# Editing a minibinder against a DUF2939 domain-containing protein

The target is a DUF2939 domain-containing protein from a Chthoniobacterales bacterium.

Target sequence: MNRGSDGVSALPSTFKISFYAGTLLAAILGLWLAQLWQADKQVRLHTEHFLAQIAERDWSGAGDFIAAEYQDDWGHDRKEVLNRLHLVLRFFTSLTITPAHPQVSANAPAGWWSAKVQIAGEGSEFTREIVDRVNGVTEPFVLHWQRQSWRPWDWKLIRVSNPGLKIPERGF

Starting binder sequence: MAGILIIIIRILNDDDDDESDEELERKIRLIIRIFRRRVGSSFESVEELLDAFEMYLRTVTNPRFRRRLIRIIARLFI

This is the structural model for those sequences.
Amino acid sequence: MNRGSDGVSALPSTFKISFYAGTLLAAILGLWLAQLWQADKQVRLHTEHFLAQIAERDWSGAGDFIAAEYQDDWGHDRKEVLNRLHLVLRFFTSLTITPAHPQVSANAPAGWWSAKVQIAGEGSEFTREIVDRVNGVTEPFVLHWQRQSWRPWDWKLIRVSNPGLKIPERGF
Amino acid sequence: MAGILIIIIRILNDDDDDESDEELERKIRLIIRIFRRRVGSSFESVEELLDAFEMYLRTVTNPRFRRRLIRIIARLFI
């Protein structure tokens, strides 16, 4: 009587289960990692384009990056932050924004961009004072991004923070 | 616009080098208060006030006084 299949059958079944389980885990981990890298890339690209719009003083273009629910550390909503940027940067005829050693992290749908920021530019009587104040901030700016939908490119800015930047008392 | 510029000229037309930065800041805060009472604090009204300050600064010939004004106005708005 041929009974030689017992050990062979058990061994192939155990190997197949372990192989499929390892393959599935690797695929899940690989997809998870790819998603994180894509989110990091999106946050970096959105920040770069946002800062470019600000440097061009294109407020409509800059506003397209800002979420309707935006709220920053200084109490500004979306309209107020755009108005404040417009008010401050109207004095510039040229503006360059340079992040120092930017760091990006993401845990989708959330993402963070962090850097110290230096600006340079020319303009009216106030331009040098603005440059000196922004460049004097020692703490990094943190831009908080959030993906708004299932689309991997649909990111909006929801918050800006900087613990070292204080908004001076306005007479308003 | 012309109205607020006249107020700025009247309050700040005293080119007194003995005047302290604190006293000058009080004058600028007074101008801001007067303007807010008349026009409010909308974005458009703040823009109008800053335009008026820029116009006034062009008339200032004393470079030390102009620099003092620029620093104080920037501190209050920026």

Every structure and binding outcome here is a computed prediction, and none has been measured in the laboratory.

## Ser41→Glu + Glu47→Tyr

Is Ser41→Glu + Glu47→Tyr expected to increase the binder's affinity for the target? No, little change is expected, and the starting binder remains the working design.

In the binder's third helix, Glu47 forms a salt bridge with target Arg90. Tyrosine gives that up but lies against the target's His86, Leu87 and Arg90, hydrogen-bonding to His86. Binder loop residue 41 loses touch with target Phe172. The gains and losses may roughly cancel.

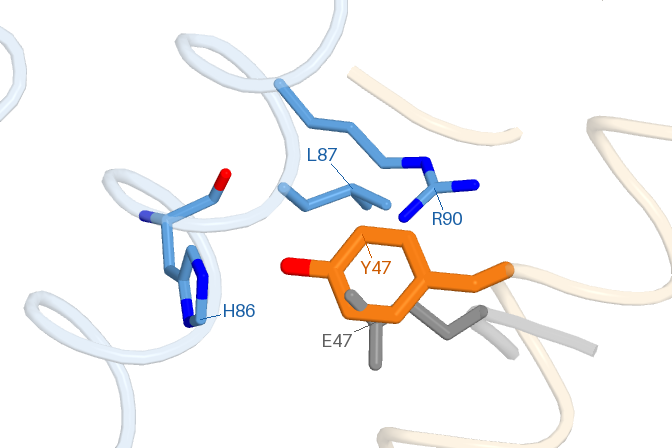
Glu47→Tyr beside target His86, Leu87 and Arg90, with the old side chain gray, the new one orange and target residues blue. These views use one predicted model apiece and draw its polar contacts as dashes; the description keeps to bonds found in a majority of the models.

## Leu50→Ala + Glu54→Arg + Leu76→Gln

Would Leu50→Ala + Glu54→Arg + Leu76→Gln outcompete the working design? No, it is predicted to lose, and is set aside.

Binder Leu50, in the third helix, rests on target Leu87 and Phe91; alanine reaches only Phe91. Arg54 exchanges glutamate's salt bridge to target Arg90 for one to Glu125, Gln76 meets target Phe172, and the binder shifts. The new contacts may not repay the lost hydrophobic packing.

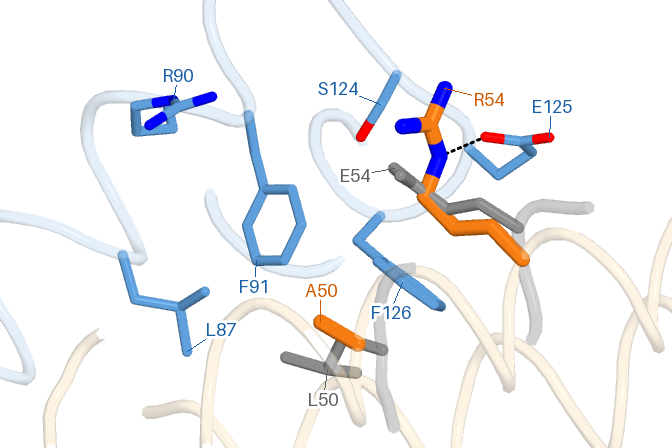
Glu54→Arg and Leu50→Ala with target Leu87, Arg90, Phe91, Glu125 and Phe126.

## Glu54→Leu + Leu57→Lys + Phe77→Asn

If Glu54→Leu + Leu57→Lys + Phe77→Asn went into the binder, would the complex be more or less stable? Much less stable, by prediction, so the edits are dropped.

The variant cannot be placed reliably on the target. Beforehand, binder Leu57 touches target Phe126, and Phe77, in the fourth helix, touches target Phe172. Polar replacements plausibly suit these aromatic partners poorly, though residue 54 also loses its charge.

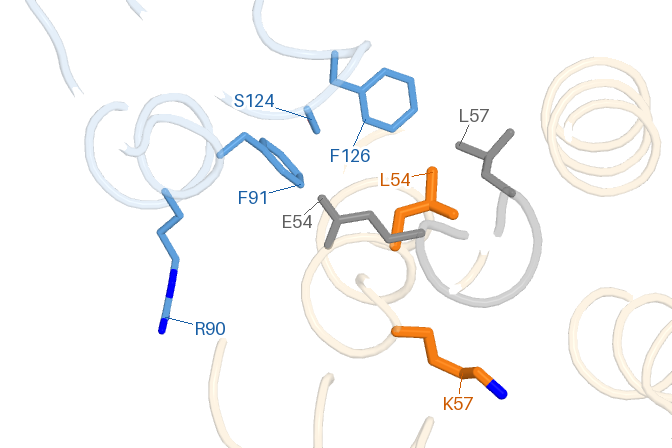
Glu54→Leu and Leu57→Lys near target Arg90, Phe91 and Phe126.

## Glu54→Val + Arg71→Leu + Leu76→Pro

Following Glu54→Val + Arg71→Leu + Leu76→Pro, how does the binder compare with the working design? It is predicted to bind far worse and is not kept.

No trustworthy bound structure emerges. Valine cannot make binder Glu54's salt bridge, while Arg71 and Leu76 only graze the target to begin with. Proline lacks a backbone amide hydrogen and may disrupt the binder's fourth helix, but its effect is not isolated.

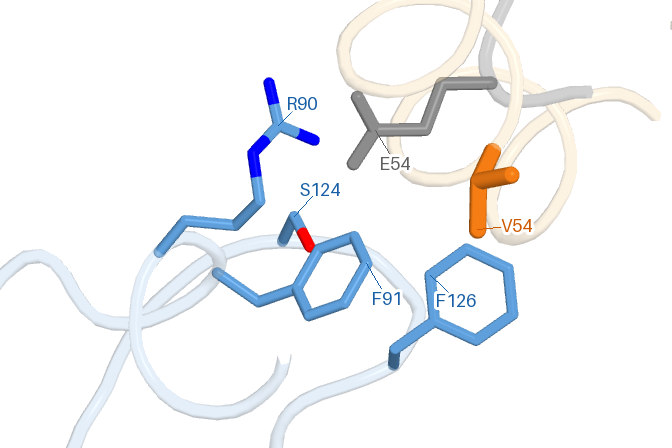
Glu54→Val, laid onto the earlier design's pose, near target Arg90, Phe91 and Phe126.

## Arg36→Gln + Glu47→Asp + Leu50→Gln

Is Arg36→Gln + Glu47→Asp + Leu50→Gln expected to raise affinity? No, a large decrease is expected, and the working design stands.

The binding mode becomes uncertain. Glutamine puts a polar amide where binder Leu50 meets target Leu87 and Phe91, a likely mismatch. Aspartate also shortens the reach toward target Arg90, and the binder's second helix loses an arginine that leans on target Phe172.

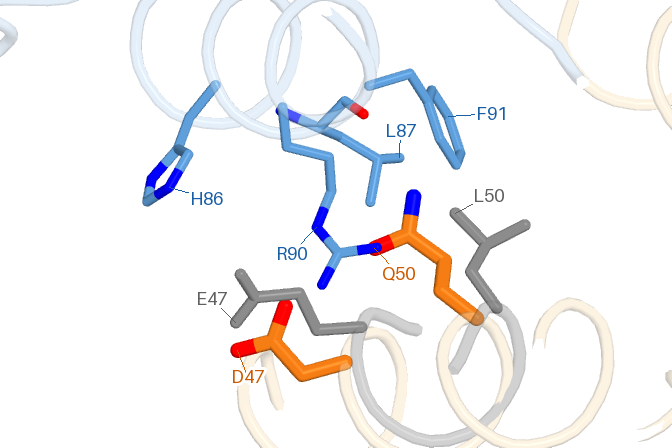
Leu50→Gln and Glu47→Asp, laid onto the earlier design's pose, with target His86, Leu87, Arg90 and Phe91.

## Arg29→Lys + Phe43→His + Leu50→Asp

Would Arg29→Lys + Phe43→His + Leu50→Asp beat the working design to the target? No, it is predicted to lose, and is discarded.

This complex cannot be modelled with confidence. Binder Arg29 has no consistent partner to lose, whereas Phe43 covers target Asn83, His86 and Leu87. Histidine is more polar, and Asp50 would bring a charge to the hydrophobic Leu87 and Phe91, which is probably costly.

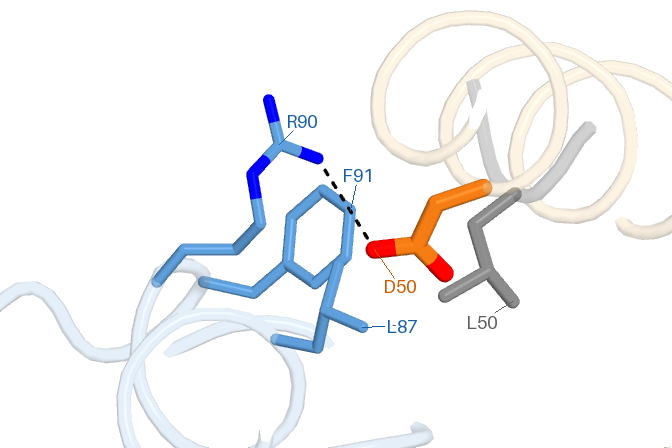
Leu50→Asp beside target Leu87, Arg90 and Phe91.

## Arg71→Tyr + Leu76→Gln

Would Arg71→Tyr + Leu76→Gln make the complex more or less stable? Less stable, in the prediction, so neither edit stays.

Both fourth-helix positions gain contact: Tyr71 with target Glu129, and Gln76 with target Phe172. Elsewhere, binder Ser41 leaves Phe172 and binder Ala74 loses a backbone hydrogen bond to target Arg133. Those same losses came without a net penalty in the first step, so the contacts do not clearly explain this result.

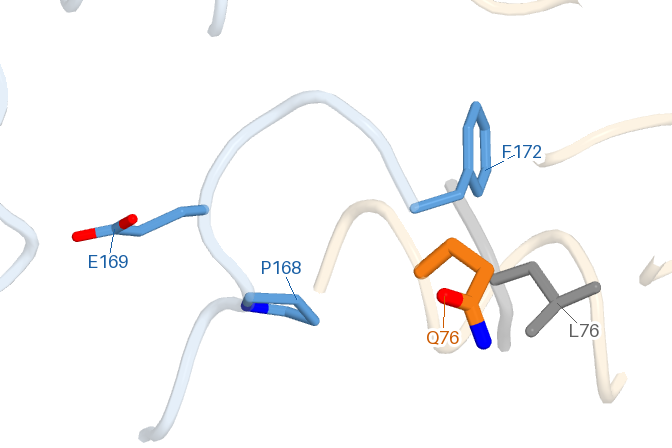
Leu76→Gln near target Pro168, Glu169 and Phe172.

## Glu54→Asp + Phe77→Val + Ile78→Val

With Glu54→Asp + Phe77→Val + Ile78→Val, how does binding compare? It is predicted to be better, and this variant becomes the working design.

Binder Val77 keeps target Phe172, adds Val88 and makes a backbone hydrogen bond to Arg84. The terminal Val78 holds target Ile130 and trades Val88 for Arg133. Binder Arg29 now hydrogen-bonds to the backbone of target Arg170, and Leu50 reaches Phe172. Smaller side chains may let the binder settle more snugly, even though Asp54 gives up the salt bridge to target Arg90.

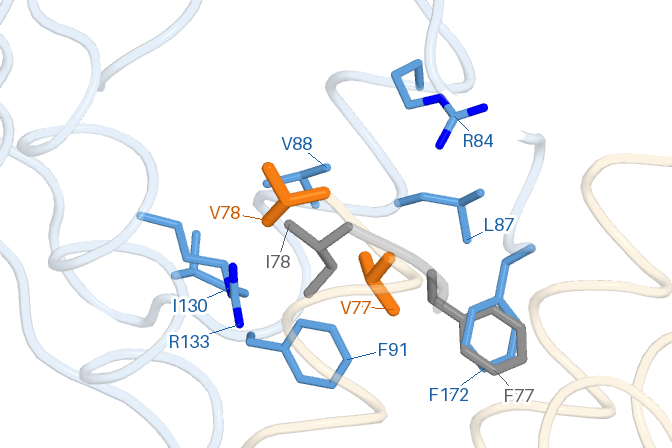
Ile78→Val and Phe77→Val among target Arg84, Val88, Ile130, Arg133 and Phe172.

## Arg29→Ser + Ile32→Thr + Arg75→Gln

Should Arg29→Ser + Ile32→Thr + Arg75→Gln increase affinity? No, a steep drop is expected, and the edits are left behind.

No dependable placement is found. From the binder's second helix, Arg29 and Ile32 hold the target's end loop, Glu169 to Phe172. Serine is probably too short to replace arginine, and threonine is less hydrophobic than isoleucine. That may outweigh any relief from removing binder Arg75's charge beside target Arg133.

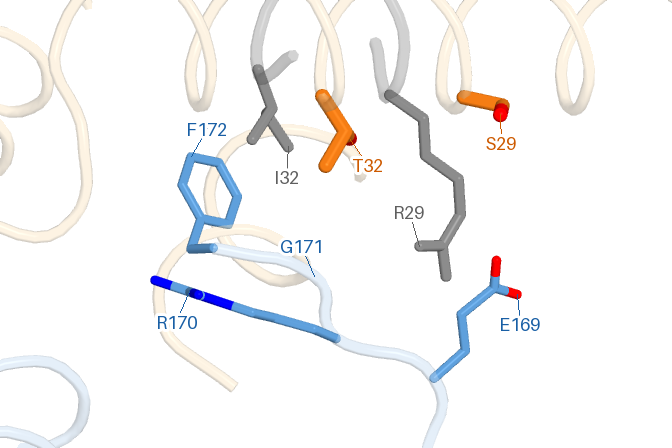
Arg29→Ser and Ile32→Thr, laid onto the earlier design's pose, with target Glu169, Arg170, Gly171 and Phe172.

## Asp51→Glu + Phe53→Ile

Would Asp51→Glu + Phe53→Ile outcompete the working design? Plausibly not; they are predicted to be evenly matched, so nothing changes.

In the binder's third helix, Ile53 preserves phenylalanine's contact with target Phe172, suggesting that a ring is not essential. Glu51 loses aspartate's salt bridge to target Arg90 with no evident net cost.

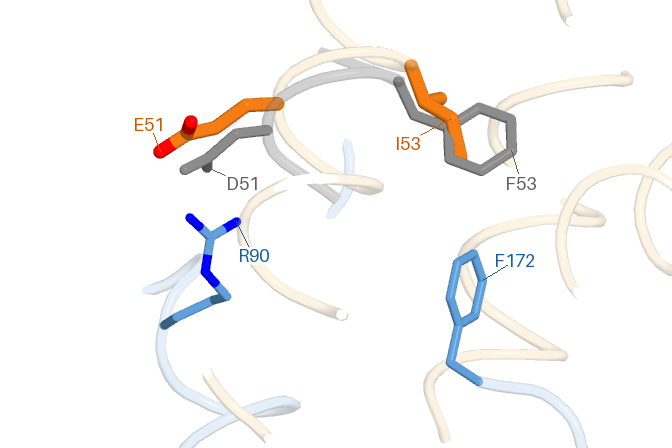
Phe53→Ile and Asp51→Glu with target Arg90 and Phe172.

## Leu49→Phe + Leu50→Trp

If Leu49→Phe + Leu50→Trp went in, would the complex gain or lose stability? It is predicted to lose a great deal, and both leucines stay.

The variant has no convincing bound arrangement. Both binder leucines touch target Phe172, and Leu50 also meets Leu87 and Phe91. The replacements are hydrophobic but bulkier, so crowding is a reasonable guess.

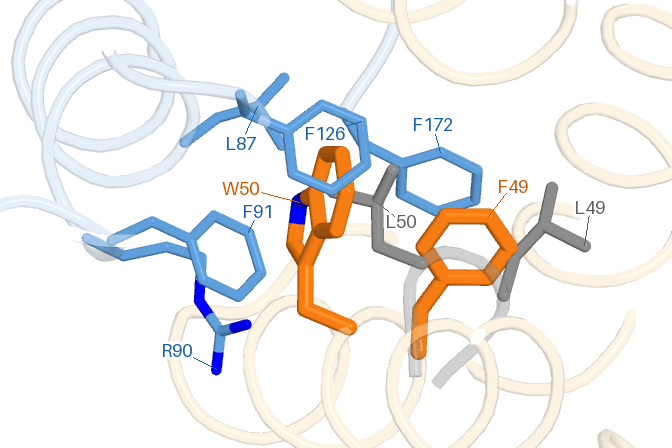
Leu50→Trp and Leu49→Phe among target Leu87, Phe91, Phe126 and Phe172.

## Phe35→His + Phe43→Leu

Following Phe35→His + Phe43→Leu, how does the binder compare? It is predicted to bind better, and both edits enter the working design.

Binder residue 35, in the second helix, has no lasting target contact before or after. Leu43 covers the same target Asn83, His86 and Leu87 as phenylalanine, while binder Glu47 gains a hydrogen bond to His86. The smaller leucine may make room for it, although His35 could contribute indirectly.

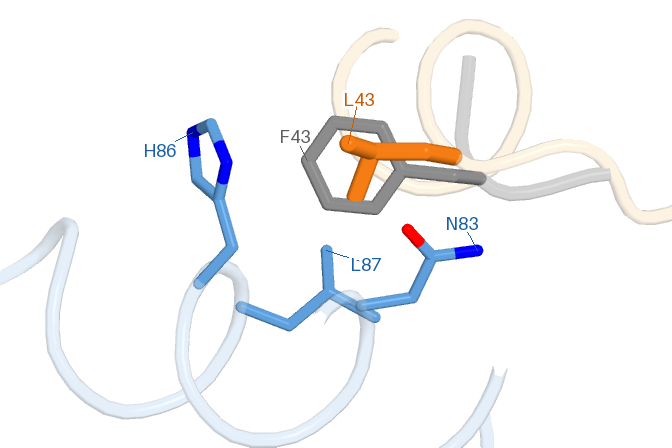
Phe43→Leu against target Asn83, His86 and Leu87.

## Ile32→Leu + Ala74→Gly

Is Ile32→Leu + Ala74→Gly expected to strengthen binding? No, a large decrease is expected, so the pair is dropped.

Binder Leu32 keeps target Phe172 and also touches Gly171. Ala74 sits against target Glu129, which glycine merely brushes, and binder Leu50 loses contact with target Arg90. Glycine may also loosen the fourth helix, but the modest contact changes do not account for so large a decline.

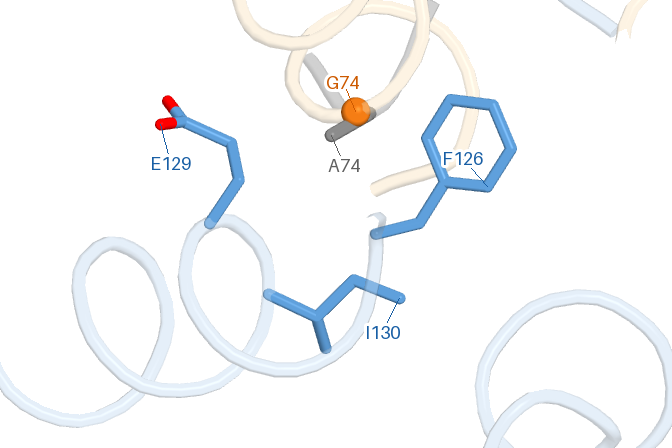
Ala74→Gly near target Phe126, Glu129 and Ile130.

## Arg36→Trp + Ala74→Val + Val77→Leu

Would Arg36→Trp + Ala74→Val + Val77→Leu win the target from the working design? No, it is predicted to lose, and is not adopted.

Binder Val74 extends to target Phe126, Ile130 and Arg133, while Leu77 lets go of target Val88. Trp36 meets target Phe172 but forfeits arginine's hydrogen bond to the Gly171 backbone, and binder Arg29 loses its bond to target Arg170. The added bulk may disturb the hold on that loop.

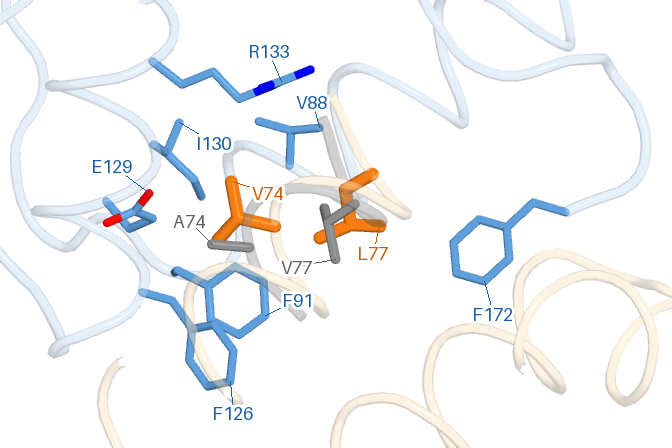
Val77→Leu and Ala74→Val among target Val88, Phe91, Phe126, Glu129, Ile130, Arg133 and Phe172.

## Leu43→Phe + Phe53→Met + Arg71→Tyr

Would Leu43→Phe + Phe53→Met + Arg71→Tyr leave the complex more or less stable? Far less stable, as modelled, and the working design carries on.

Binder Phe43 and Tyr71 keep their predecessors' partners, but Met53 falls away from target Phe172, and binder Val77 leaves target Phe91. Binder Glu47's hydrogen bond to target His86 disappears as phenylalanine returns, supporting the idea that leucine makes room for it.

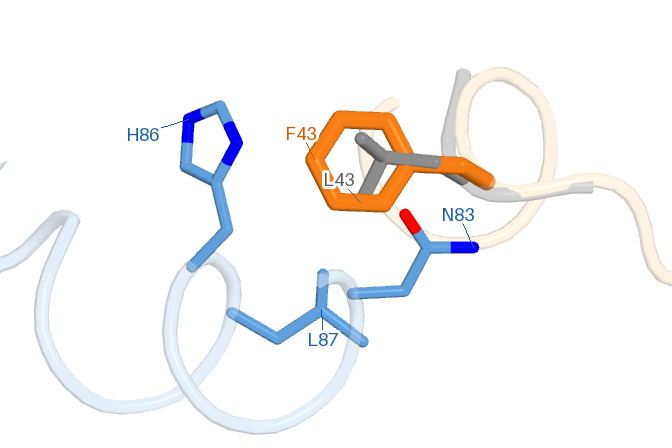
Leu43→Phe beside target Asn83, His86 and Leu87.

## Ile32→Phe + Leu50→Tyr + Asp51→Ser

After Ile32→Phe + Leu50→Tyr + Asp51→Ser, how does binding compare? It is predicted to be far worse, and none of the edits is retained.

Binder Phe32 and Tyr50 both lose target Phe172, although Tyr50 touches Leu87 and Phe91. Ser51 cannot form the salt bridge to target Arg90, and binder Arg29 loses its hydrogen bond to the target's end loop. Larger rings seem to fit poorly around Phe172.

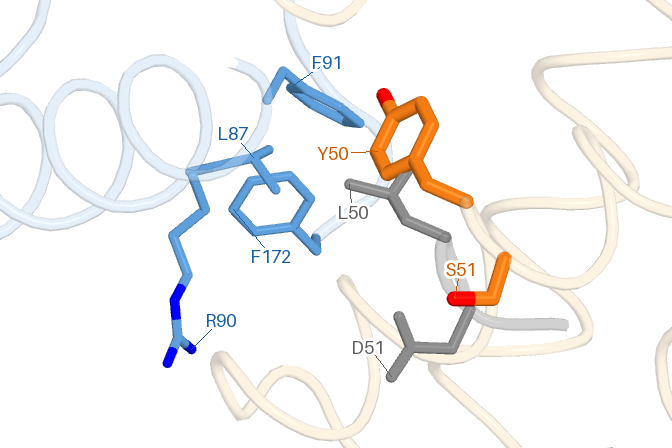
Leu50→Tyr and Asp51→Ser with target Leu87, Arg90, Phe91 and Phe172.

## Asp54→Val + Arg75→Lys + Val77→Leu

Is Asp54→Val + Arg75→Lys + Val77→Leu expected to increase affinity? Yes, an increase is expected, and this becomes the working design.

Binder Leu77 gives up the backbone hydrogen bond to target Arg84 but nestles among Leu87, Val88, Phe91 and Phe172. Lys75 still touches target Arg133, without the close approach of like charges. Val54 lightly brushes target Phe91 and Phe126, which may suit it better than a charged residue. Val54 and Leu77 each appeared in a losing variant earlier, so the accompanying edits evidently matter.

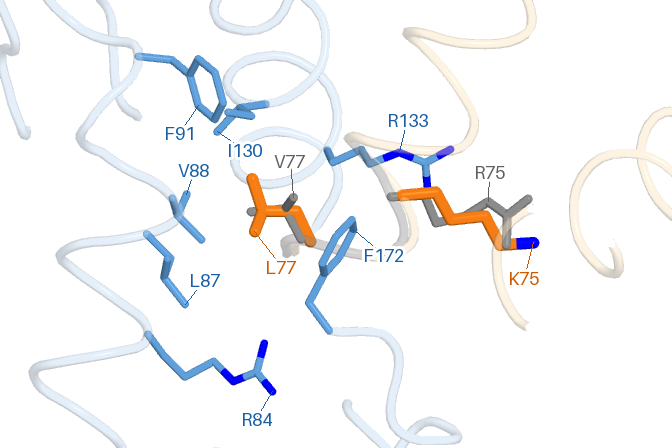
Val77→Leu and Arg75→Lys among target Leu87, Val88, Phe91, Arg133 and Phe172.

## Arg29→Met + Arg66→Leu + Arg71→Lys

Would Arg29→Met + Arg66→Leu + Arg71→Lys outcompete the working design? No, it is predicted to lose by a wide margin, and the arginines remain.

Its position on the target is unresolved. Methionine cannot supply binder Arg29's hydrogen bond to the target Arg170 backbone, and leucine cannot replace Arg66's salt bridge to target Glu125. Lys71 at least keeps a positive charge near target Glu129. The lost polar anchors are a plausible cause.

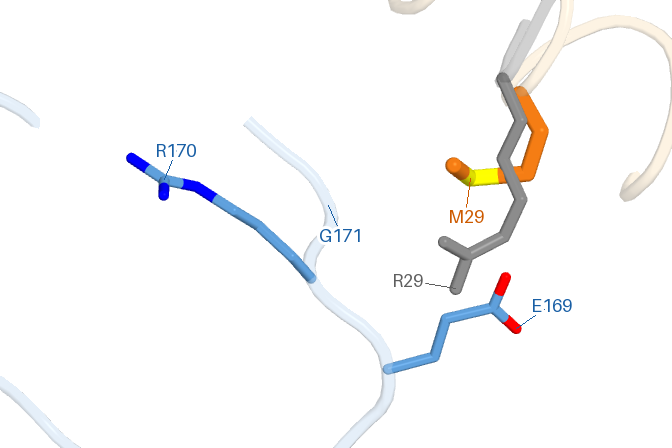
Arg29→Met, laid onto the earlier design's pose, with target Glu169, Arg170 and Gly171.

## What the predictions favor

The best design carries Phe35→His + Phe43→Leu + Glu54→Val + Arg75→Lys + Phe77→Leu + Ile78→Val relative to the start. It is predicted to bind far better, with a confidently modelled interface.

Final binder sequence: MAGILIIIIRILNDDDDDESDEELERKIRLIIRIHRRRVGSSLESVEELLDAFVMYLRTVTNPRFRRRLIRIIAKLLV

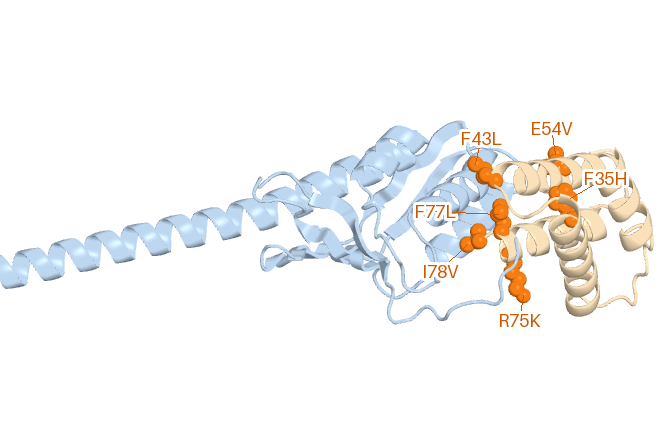
The whole final complex, with the target pale blue, the binder pale orange and side chains that differ from the start as orange spheres.

Every step combines edits, so preferences at single positions are inferences. The predictions favor a hydrophobic center that surrounds target Phe172 with binder Ile32, Val46, Leu49, Leu50, Phe53, Ile73, Leu76 and Leu77. Mid-sized aliphatic side chains at binder positions 43, 50 and 77 suit the target helix bearing Leu87 and Phe91, while binder Leu57, Ile70 and Ile73 cover target Phe126.

Around that center, they favor binder Arg29 and Arg36 hydrogen-bonding to the backbone of the target's end loop, and Arg66 pairing with target Glu125. Binder Glu47 and Asp51 complement target Arg90, though each can be changed in some combinations without predicted loss.

The predictions argue against polar or oversized residues in the center, glycine or proline in the fourth helix, and possibly arginine pressed against target Arg133. Every variant that replaces binder Arg29, Ile32, Leu50, Arg71 or Ala74 is predicted to bind worse, so those are best left in place.